Student: The target is a restriction endonuclease from Bacillales.

Target sequence: MESKEVLANLTSADNLATMHWEDFEHLVRELFERMFNEDGAEVKVTQASRDGGVDAIAFDPDPIKGGKFIIQAKRYNMTVPVSAVRDLYGTMLHEGATKGILVTTSSFGKDSVTFIKDKPITLIDGQNLLYLFNKFGYSNLNITLNR

Starting binder: MSLYEVEDLDELEDYVEEIDPDDREEILEATKFAAEHIKSPEGRELLEDFVVDVEQHIRFLEEHPEMSEEEVHEAELAEKRYLLAVIRHYKRSQ

Here is the predicted structure of the unmutated complex.
């Protein structure tokens, strides 16, 4: 399903944690496109990965604090393994990105928090993801993890 | 080609590309080899930390045979991609 169709078909009953992983990735991409387009950034979707992540590249035009951002979305029911966070950092190195953002329906463990301590990576868990959707007009979405 | 026959980082990249991600010992040995041959202190530190994580993951899997094959495979793929990304990035400054 294309990303525009995913957004158009969302209801308050939809559980983001159980939607098809491709649909989740497109949904997060659309959210970030709206966020960055309000600031004049351009978000481009990269090719979906075999591990279920979709990379988006955003360019923030601020001449001092801007740059190339890598955004990945991972639909998980369990705590995100640190290997996913390392994979994002590897992608940042390859792309020459100034910041990475990893978004999930679940949460991050201590090993992930430790790994990013000295790196320009932001981790967005399911609660913060719902907050961001609400901020952009998508209220009453649901994340119920199947643990 | 064996890891002992690898003479530069381009050959190391080619070698690692062919490793099956579930061959945990080969991924570990290639990571150790990369850590010894990357000249960048930053790159070496990344790989040295990664060696520890791969070793811990091997022990964790031995202790938890109930984990799903797909979760294990996904993590193993992510680890291989990370190793390749670090090699690719730091070989350009050598």
């Amino acid at each position: 399903m294309e990303s525009k169709e995913v957004l158009a078909n969302l209801t308050s009953a939809d559980n983001l944690a159980t939607m098809h992983w491709e649909d989740f990735e497109h949904l997060v991409r659309e959210l970030f496109e709206r966020m960055f387009n309000e600031d004049g950034a351009e978000v481009k979707v990269t090719q979906a990965s075999r591990d279920g992540g979709v990379d988006a590249i955003a360019f923030d035009p601020d001449p001092i604090k801007g740059g190339k951002f890598i955004i990945q979305a991972k639909r998980y029911n369990m705590t995100v393994p640190v290997s996913a966070v390392r994979d994002l950092y590897g992608t940042m190195l390859h792309e020459g990105a100034t910041k990475g953002i990893l978004v999930t329906t679940s949460s991050f463990g201590k090993d992930s928090v430790t790994f990013i301590k000295d790196k320009p990576i932001t981790l967005i868990d399911g609660q913060n993801l719902l907050y961001l959707f609400n901020k952009f007009g998508y209220s009453n979405l649901n994340i119920t993890l199947n643990r | 080609m064996s890891l002992y026959e690898v003479e530069d980082l381009d050959e190391l990249e080619d070698y690692v590309e062919e490793i099956d991600p579930d061959d945990r010992e080969e991924i570990l040995e290639a990571t150790k080899f990369a850590a010894e041959h990357i000249k960048s202190p930053e790159g070496r530190e990344l790989l040295e930390d990664f060696v520890v994580d791969v070793e811990q993951h091997i022990r964790f899997l031995e202790e938890h045979p109930e984990m799903s094959e797909e979760e294990v495979h996904e993590a193993e793929l992510a680890e291989k991609r990370y190793l390749l990304a670090v090699i690719r990035h730091y070989k350009r400054s050598q």

Every structure and binding outcome here comes from prediction, not measurement.

What does the binder mutation E74→G do?

Tutor: It comes out behind the starting design, our reference, in the prediction. E74 only grazes the target's Y76, and glycine keeps no lasting contact. So small a loss explains little, though glycine may also loosen the binder's helix 4.

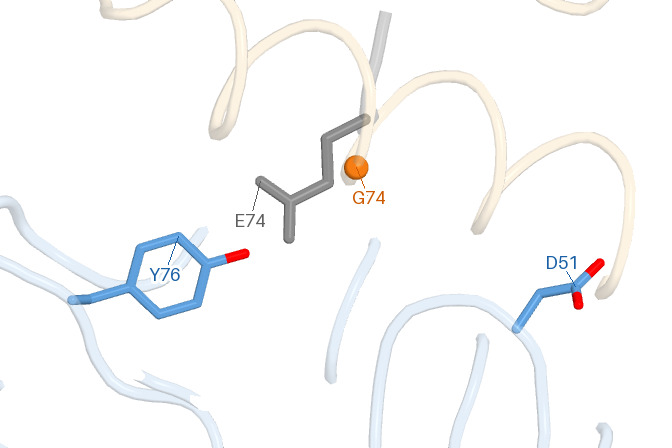
E74→G near target D51 and Y76, with the old side chain in gray, the new one in orange and target residues in blue. In every panel, a dashed line is a polar contact in that particular model; the text counts only contacts that most of the models share.

Student: What about F50→V with E79→A?

Tutor: That pair is far inferior by the score. F50, in helix 3, lies against the target's R86, a contact valine does not keep. Alanine at 79 just brushes target S83, as glutamate does. The binder shifts, gaining some contacts but losing its packing on target Y89 and G90.

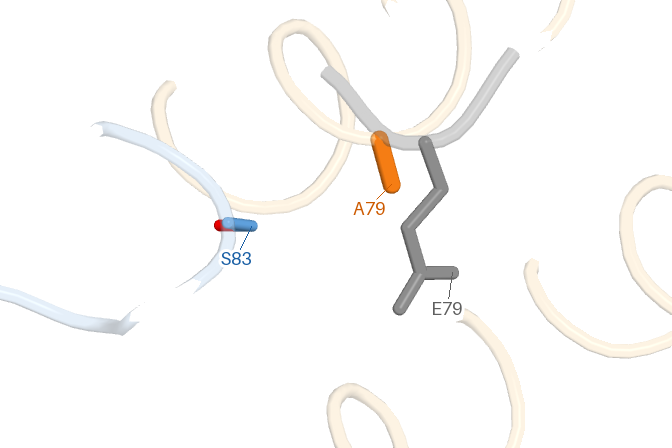
E79→A beside target S83.

Student: And F50→W together with E74→T?

Tutor: The prediction puts it far behind, with no reliable placement of the binder. Tryptophan might be too bulky beside the target's R86, but this step cannot separate the two mutations.

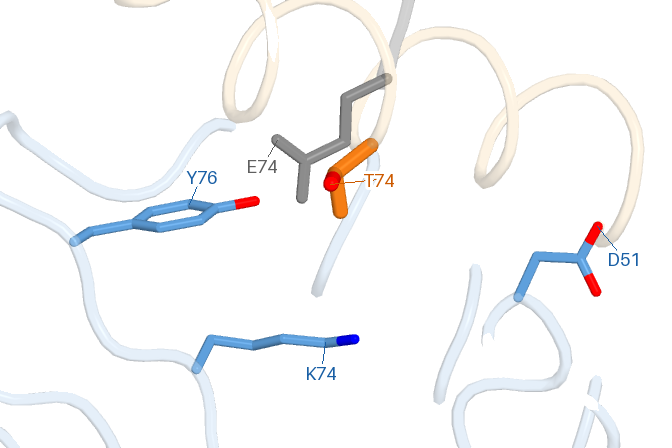
E74→T with target D51, K74 and Y76.

Student: How do H64→N and E79→M fare?

Tutor: They are superior by the score, and both enter the reference. Loop position 64 makes no stable contact either way. M79 settles against the target's S83, which glutamate only skims, and binder Y82 gains a hydrogen bond to target R86. A flexible, nonpolar side chain plausibly fits better at 79, though its effect is not isolated.

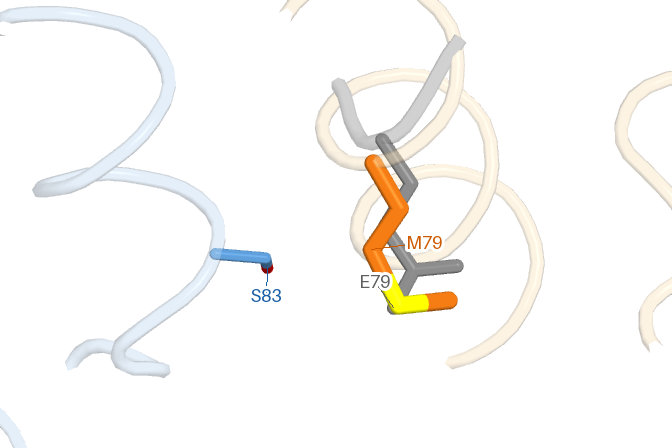
E79→M next to target S83.

Student: What happens with D49→A and F50→K?

Tutor: The design falls far behind in the prediction. A49 packs against the target's R86, but lysine at 50 puts a positive charge near that arginine in place of an aromatic ring. Despite a salt bridge from K50 to target D87, the binder moves and its A78 loses target S83 and D87. Charge repulsion may contribute.

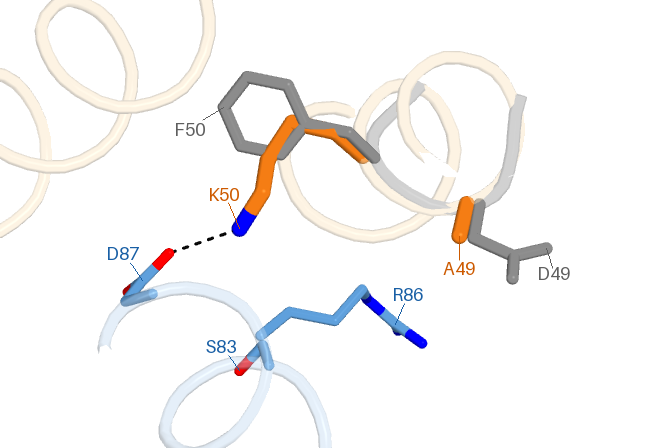
F50→K and D49→A near target S83, R86 and D87, with the old binder laid onto the new pose.

Student: What comes of E45→R plus A78→S?

Tutor: This step comes out ahead in the prediction and becomes the reference. Serine keeps alanine's packing on target S83 and D87 while adding a hydrogen bond to D87, so a small polar group seems to suit the spot. Position 45 has no persistent contact before or after, although its charge reversal could matter. Farther along helix 4, E70 gains a salt bridge with target R75, and E71 engages target N77 and M78.

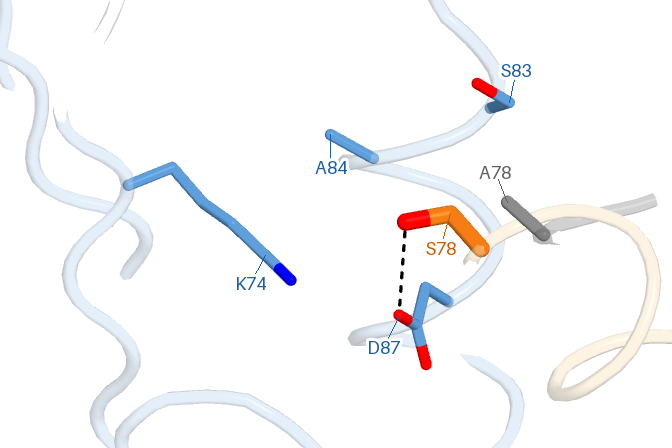
A78→S among target K74, S83, A84 and D87.

Student: What does E70→T do?

Tutor: By the score it is far inferior. Short, neutral threonine cannot form the salt bridge with the target's R75. Neighboring E71 also lets go of target N77, and binder D53 of target V82, suggesting that this charge pair steadies a wider stretch of interface.

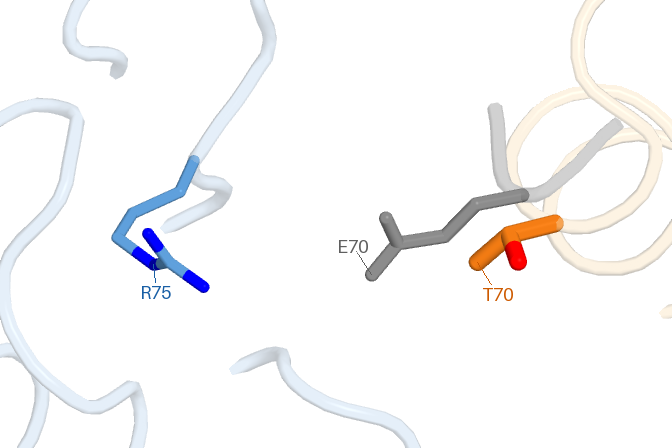
E70→T beside target R75.

Student: And Y82→S?

Tutor: It lands far behind in the prediction, and the binder has no dependable pose. Y82 rests on target R86 and G90 and hydrogen-bonds to R86. Serine retains a hydroxyl, but presumably lacks the reach and broad surface that the ring provides.

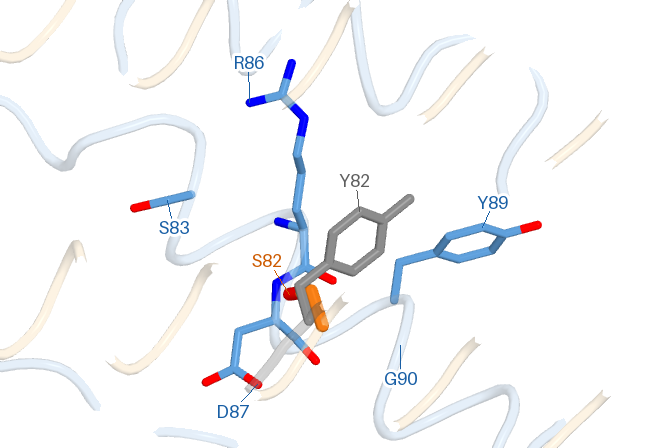
Y82→S with target S83, R86, D87, Y89 and G90.

Student: How does M79→F compare?

Tutor: It is far inferior to the reference by the score. Phenylalanine loses methionine's contact with the target's S83, the binder shifts, and E70 and E71 part from target R75 and Y76, respectively. Being nonpolar seems insufficient here: a rigid ring may not fit where a flexible chain does.

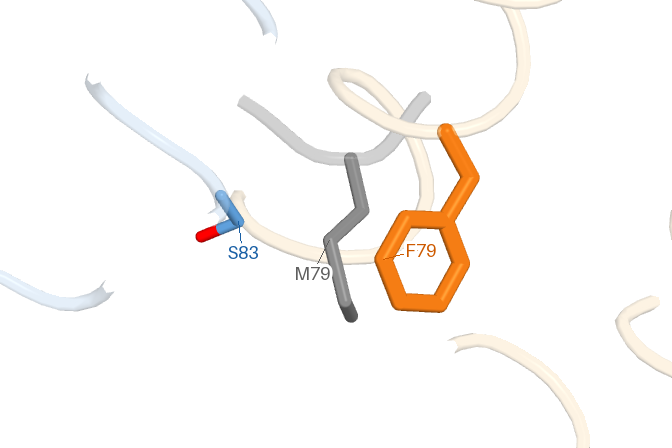
M79→F near target S83.

Student: What about E74→D?

Tutor: Aspartate is superior by the score, so it joins the reference. Where glutamate hardly meets the target's Y76, D74 packs against it, hydrogen-bonds to it and forms a salt bridge with target K74. The charge is unchanged, so the shorter chain probably positions its carboxylate better.

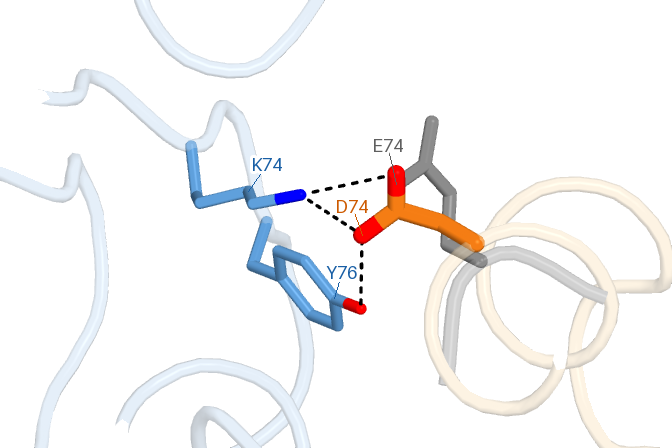
E74→D with target K74 and Y76.

Student: What follows from E71→Q?

Tutor: The prediction leaves it far behind. E71 lies against the target's Y76 and hydrogen-bonds to the backbone of target N77 and M78, whereas glutamine merely brushes M78. The salt bridges from binder E70 and D74 disappear too. A carboxylate may grip this loop's backbone in a way the similarly sized, neutral amide cannot.

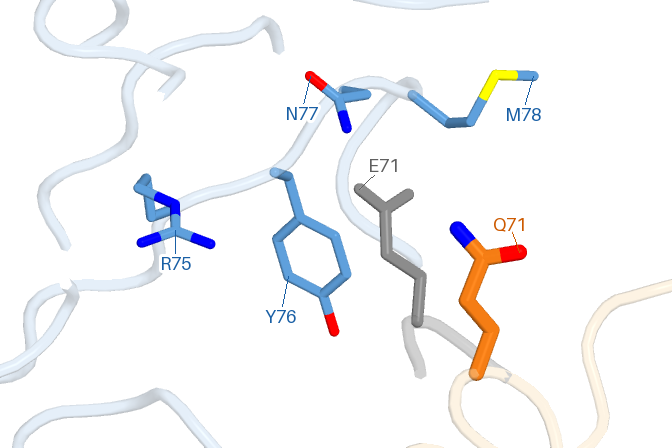
E71→Q alongside target R75, Y76, N77 and M78.

Student: And L46→F combined with H89→L?

Tutor: Together they are inferior by the score. Phenylalanine at 46 still rests on the target's Y89, but leucine at binder position 89 scarcely reaches target L93, where histidine packs. That loss may outweigh a new backbone hydrogen bond from E71 to target Y76, though either mutation could be responsible.

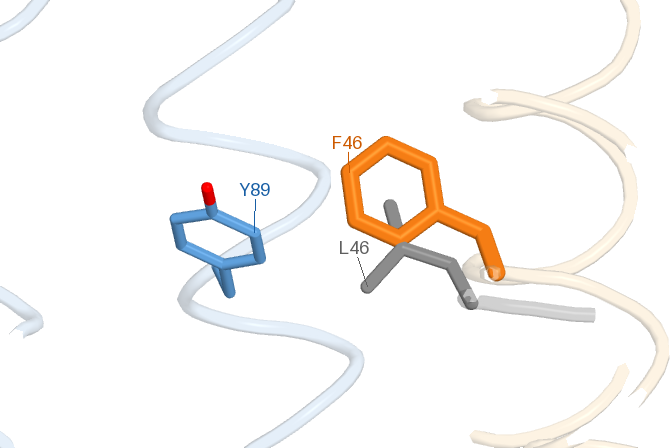
L46→F beside target Y89.

Student: How does the step with D74→S and L77→M turn out?

Tutor: It is about level in the prediction, and the reference stays. S74 keeps the hydrogen bond to the target's Y76 but gives up the packing there and the salt bridge to target K74. Methionine at 77 contacts target D51 just as leucine does. The bridge may be dispensable, unless methionine compensates.

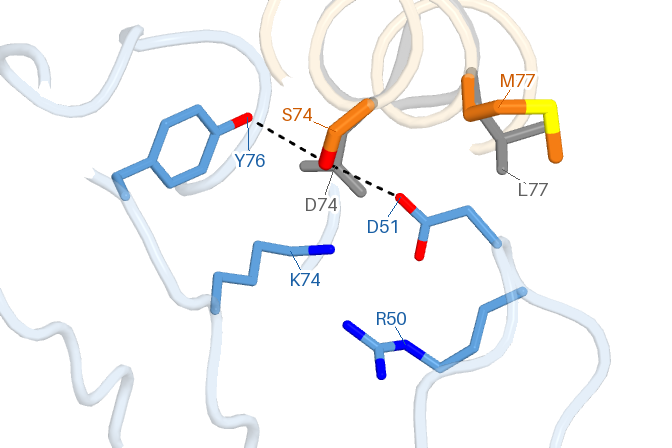
D74→S and L77→M with target R50, D51, K74 and Y76.

Student: What about D74→W?

Tutor: By the score it roughly ties the reference, which keeps D74. Tryptophan exchanges aspartate's contacts for packing on the target's W21 and R75. Its broad ring apparently makes up for the lost polar bonds, so this position has more than one way to contribute.

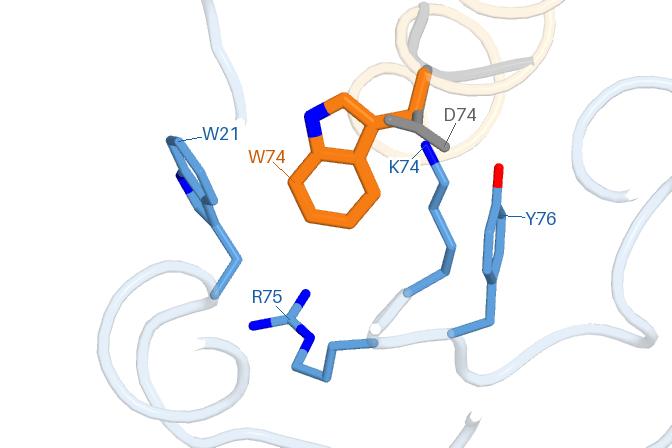
D74→W among target W21, K74, R75 and Y76.

Student: What does S78→I do?

Tutor: It comes out far behind in the prediction, with no trustworthy binding arrangement. Isoleucine lacks the hydroxyl for bonding to the target's D87, but so does alanine, which sits there in the starting design. The likelier problem is branched bulk crowding target S83 and D87.

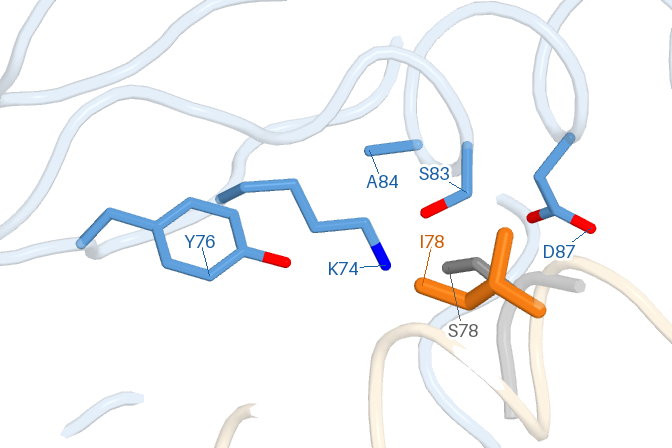
S78→I with target K74, Y76, S83, A84 and D87.

Student: And A75→I with R81→Y?

Tutor: This combination is far inferior by the score. I75 still meets the target's P81, but the backbone hydrogen bond to target S83 is gone. Tyrosine at 81 only skims target D87, giving up arginine's packing and salt bridge. Both losses could matter, and the contacts gained elsewhere do not appear to offset them.

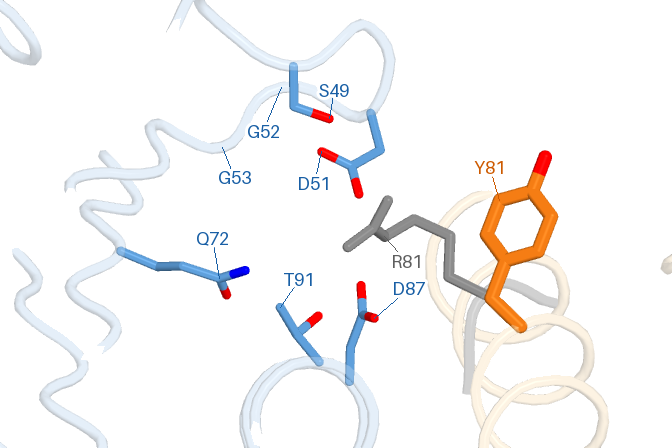
R81→Y near target S49, D51, Q72, D87 and T91.

Student: How about L46→Y and R81→Q?

Tutor: They finish far behind in the prediction, leaving the binder's placement uncertain. In the reference, L46 touches the target's Y89 and R81 pairs with target D87. Removing that positive charge is again a plausible cause, but neither step changes R81 alone.

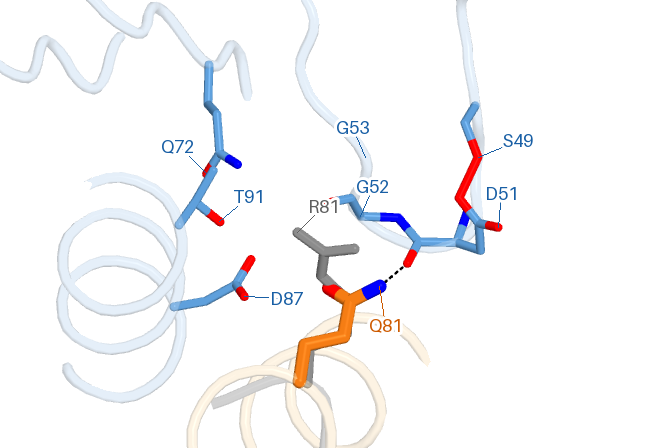
R81→Q near target S49, D51, Q72, D87 and T91.

Student: What is the result of A75→E?

Tutor: It is far inferior by the score. Glutamate hydrogen-bonds to the target's S83 and forms a salt bridge with target R86, but alanine's packing on target P81 is lost. The binder shifts, separating E70 from target R75 and E71 from target Y76. Accommodating the longer side chain seems to cost more than the new bridge returns.

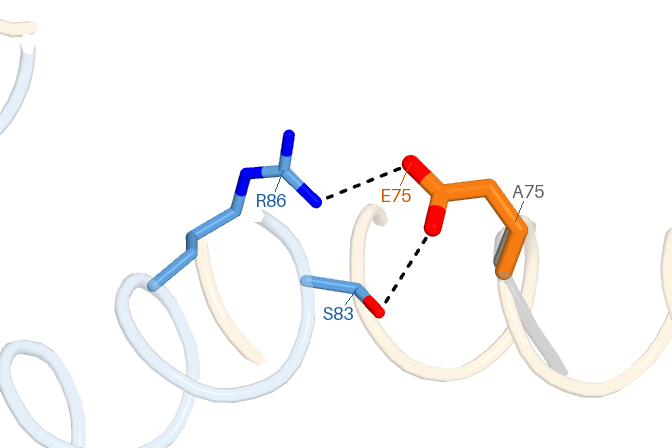
A75→E near target S83 and R86, with the old binder laid onto the new pose.

Student: Which design is best overall?

Tutor: The reference carrying E45→R, H64→N, E74→D, A78→S and E79→M. It comes out far ahead of the start in the prediction, with a confidently modelled interface.

Its sequence is: MSLYEVEDLDELEDYVEEIDPDDREEILEATKFAAEHIKSPEGRRLLEDFVVDVEQHIRFLEENPEMSEEEVHDAELSMKRYLLAVIRHYKRSQ

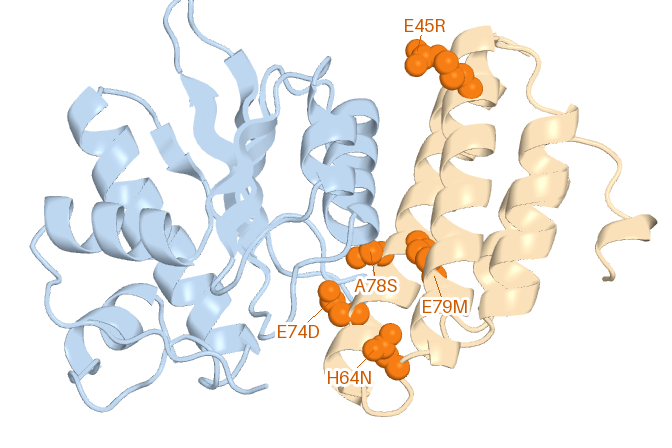
The whole final complex, with the target in pale blue, the binder in pale orange and side chains that differ from the start as orange spheres.

Student: So what does this target want from a binder?

Tutor: The predictions favor an interface carried mainly by helix 4. Facing the target's stretch from K74 to M78, they favor glutamates at binder positions 70 and 71, one for target R75 and one for the loop backbone. Aspartate suits 74, though tryptophan does about as well, as does serine alongside M77.

Against the target helix bearing S83, R86 and D87, they favor small side chains at 75 and 78, flexible methionine at 79 and tyrosine at 82. The binder's R81 and F50 also look worth keeping, although that evidence comes from paired mutations. D53 supplies a salt bridge to target R86, while L46 and H89 cover target Y89 and L93.

The predictions argue against neutralizing binder position 70 or 71, putting glycine at 74, adding bulk at 75 or 78, placing phenylalanine at 79, or stripping the ring from 82.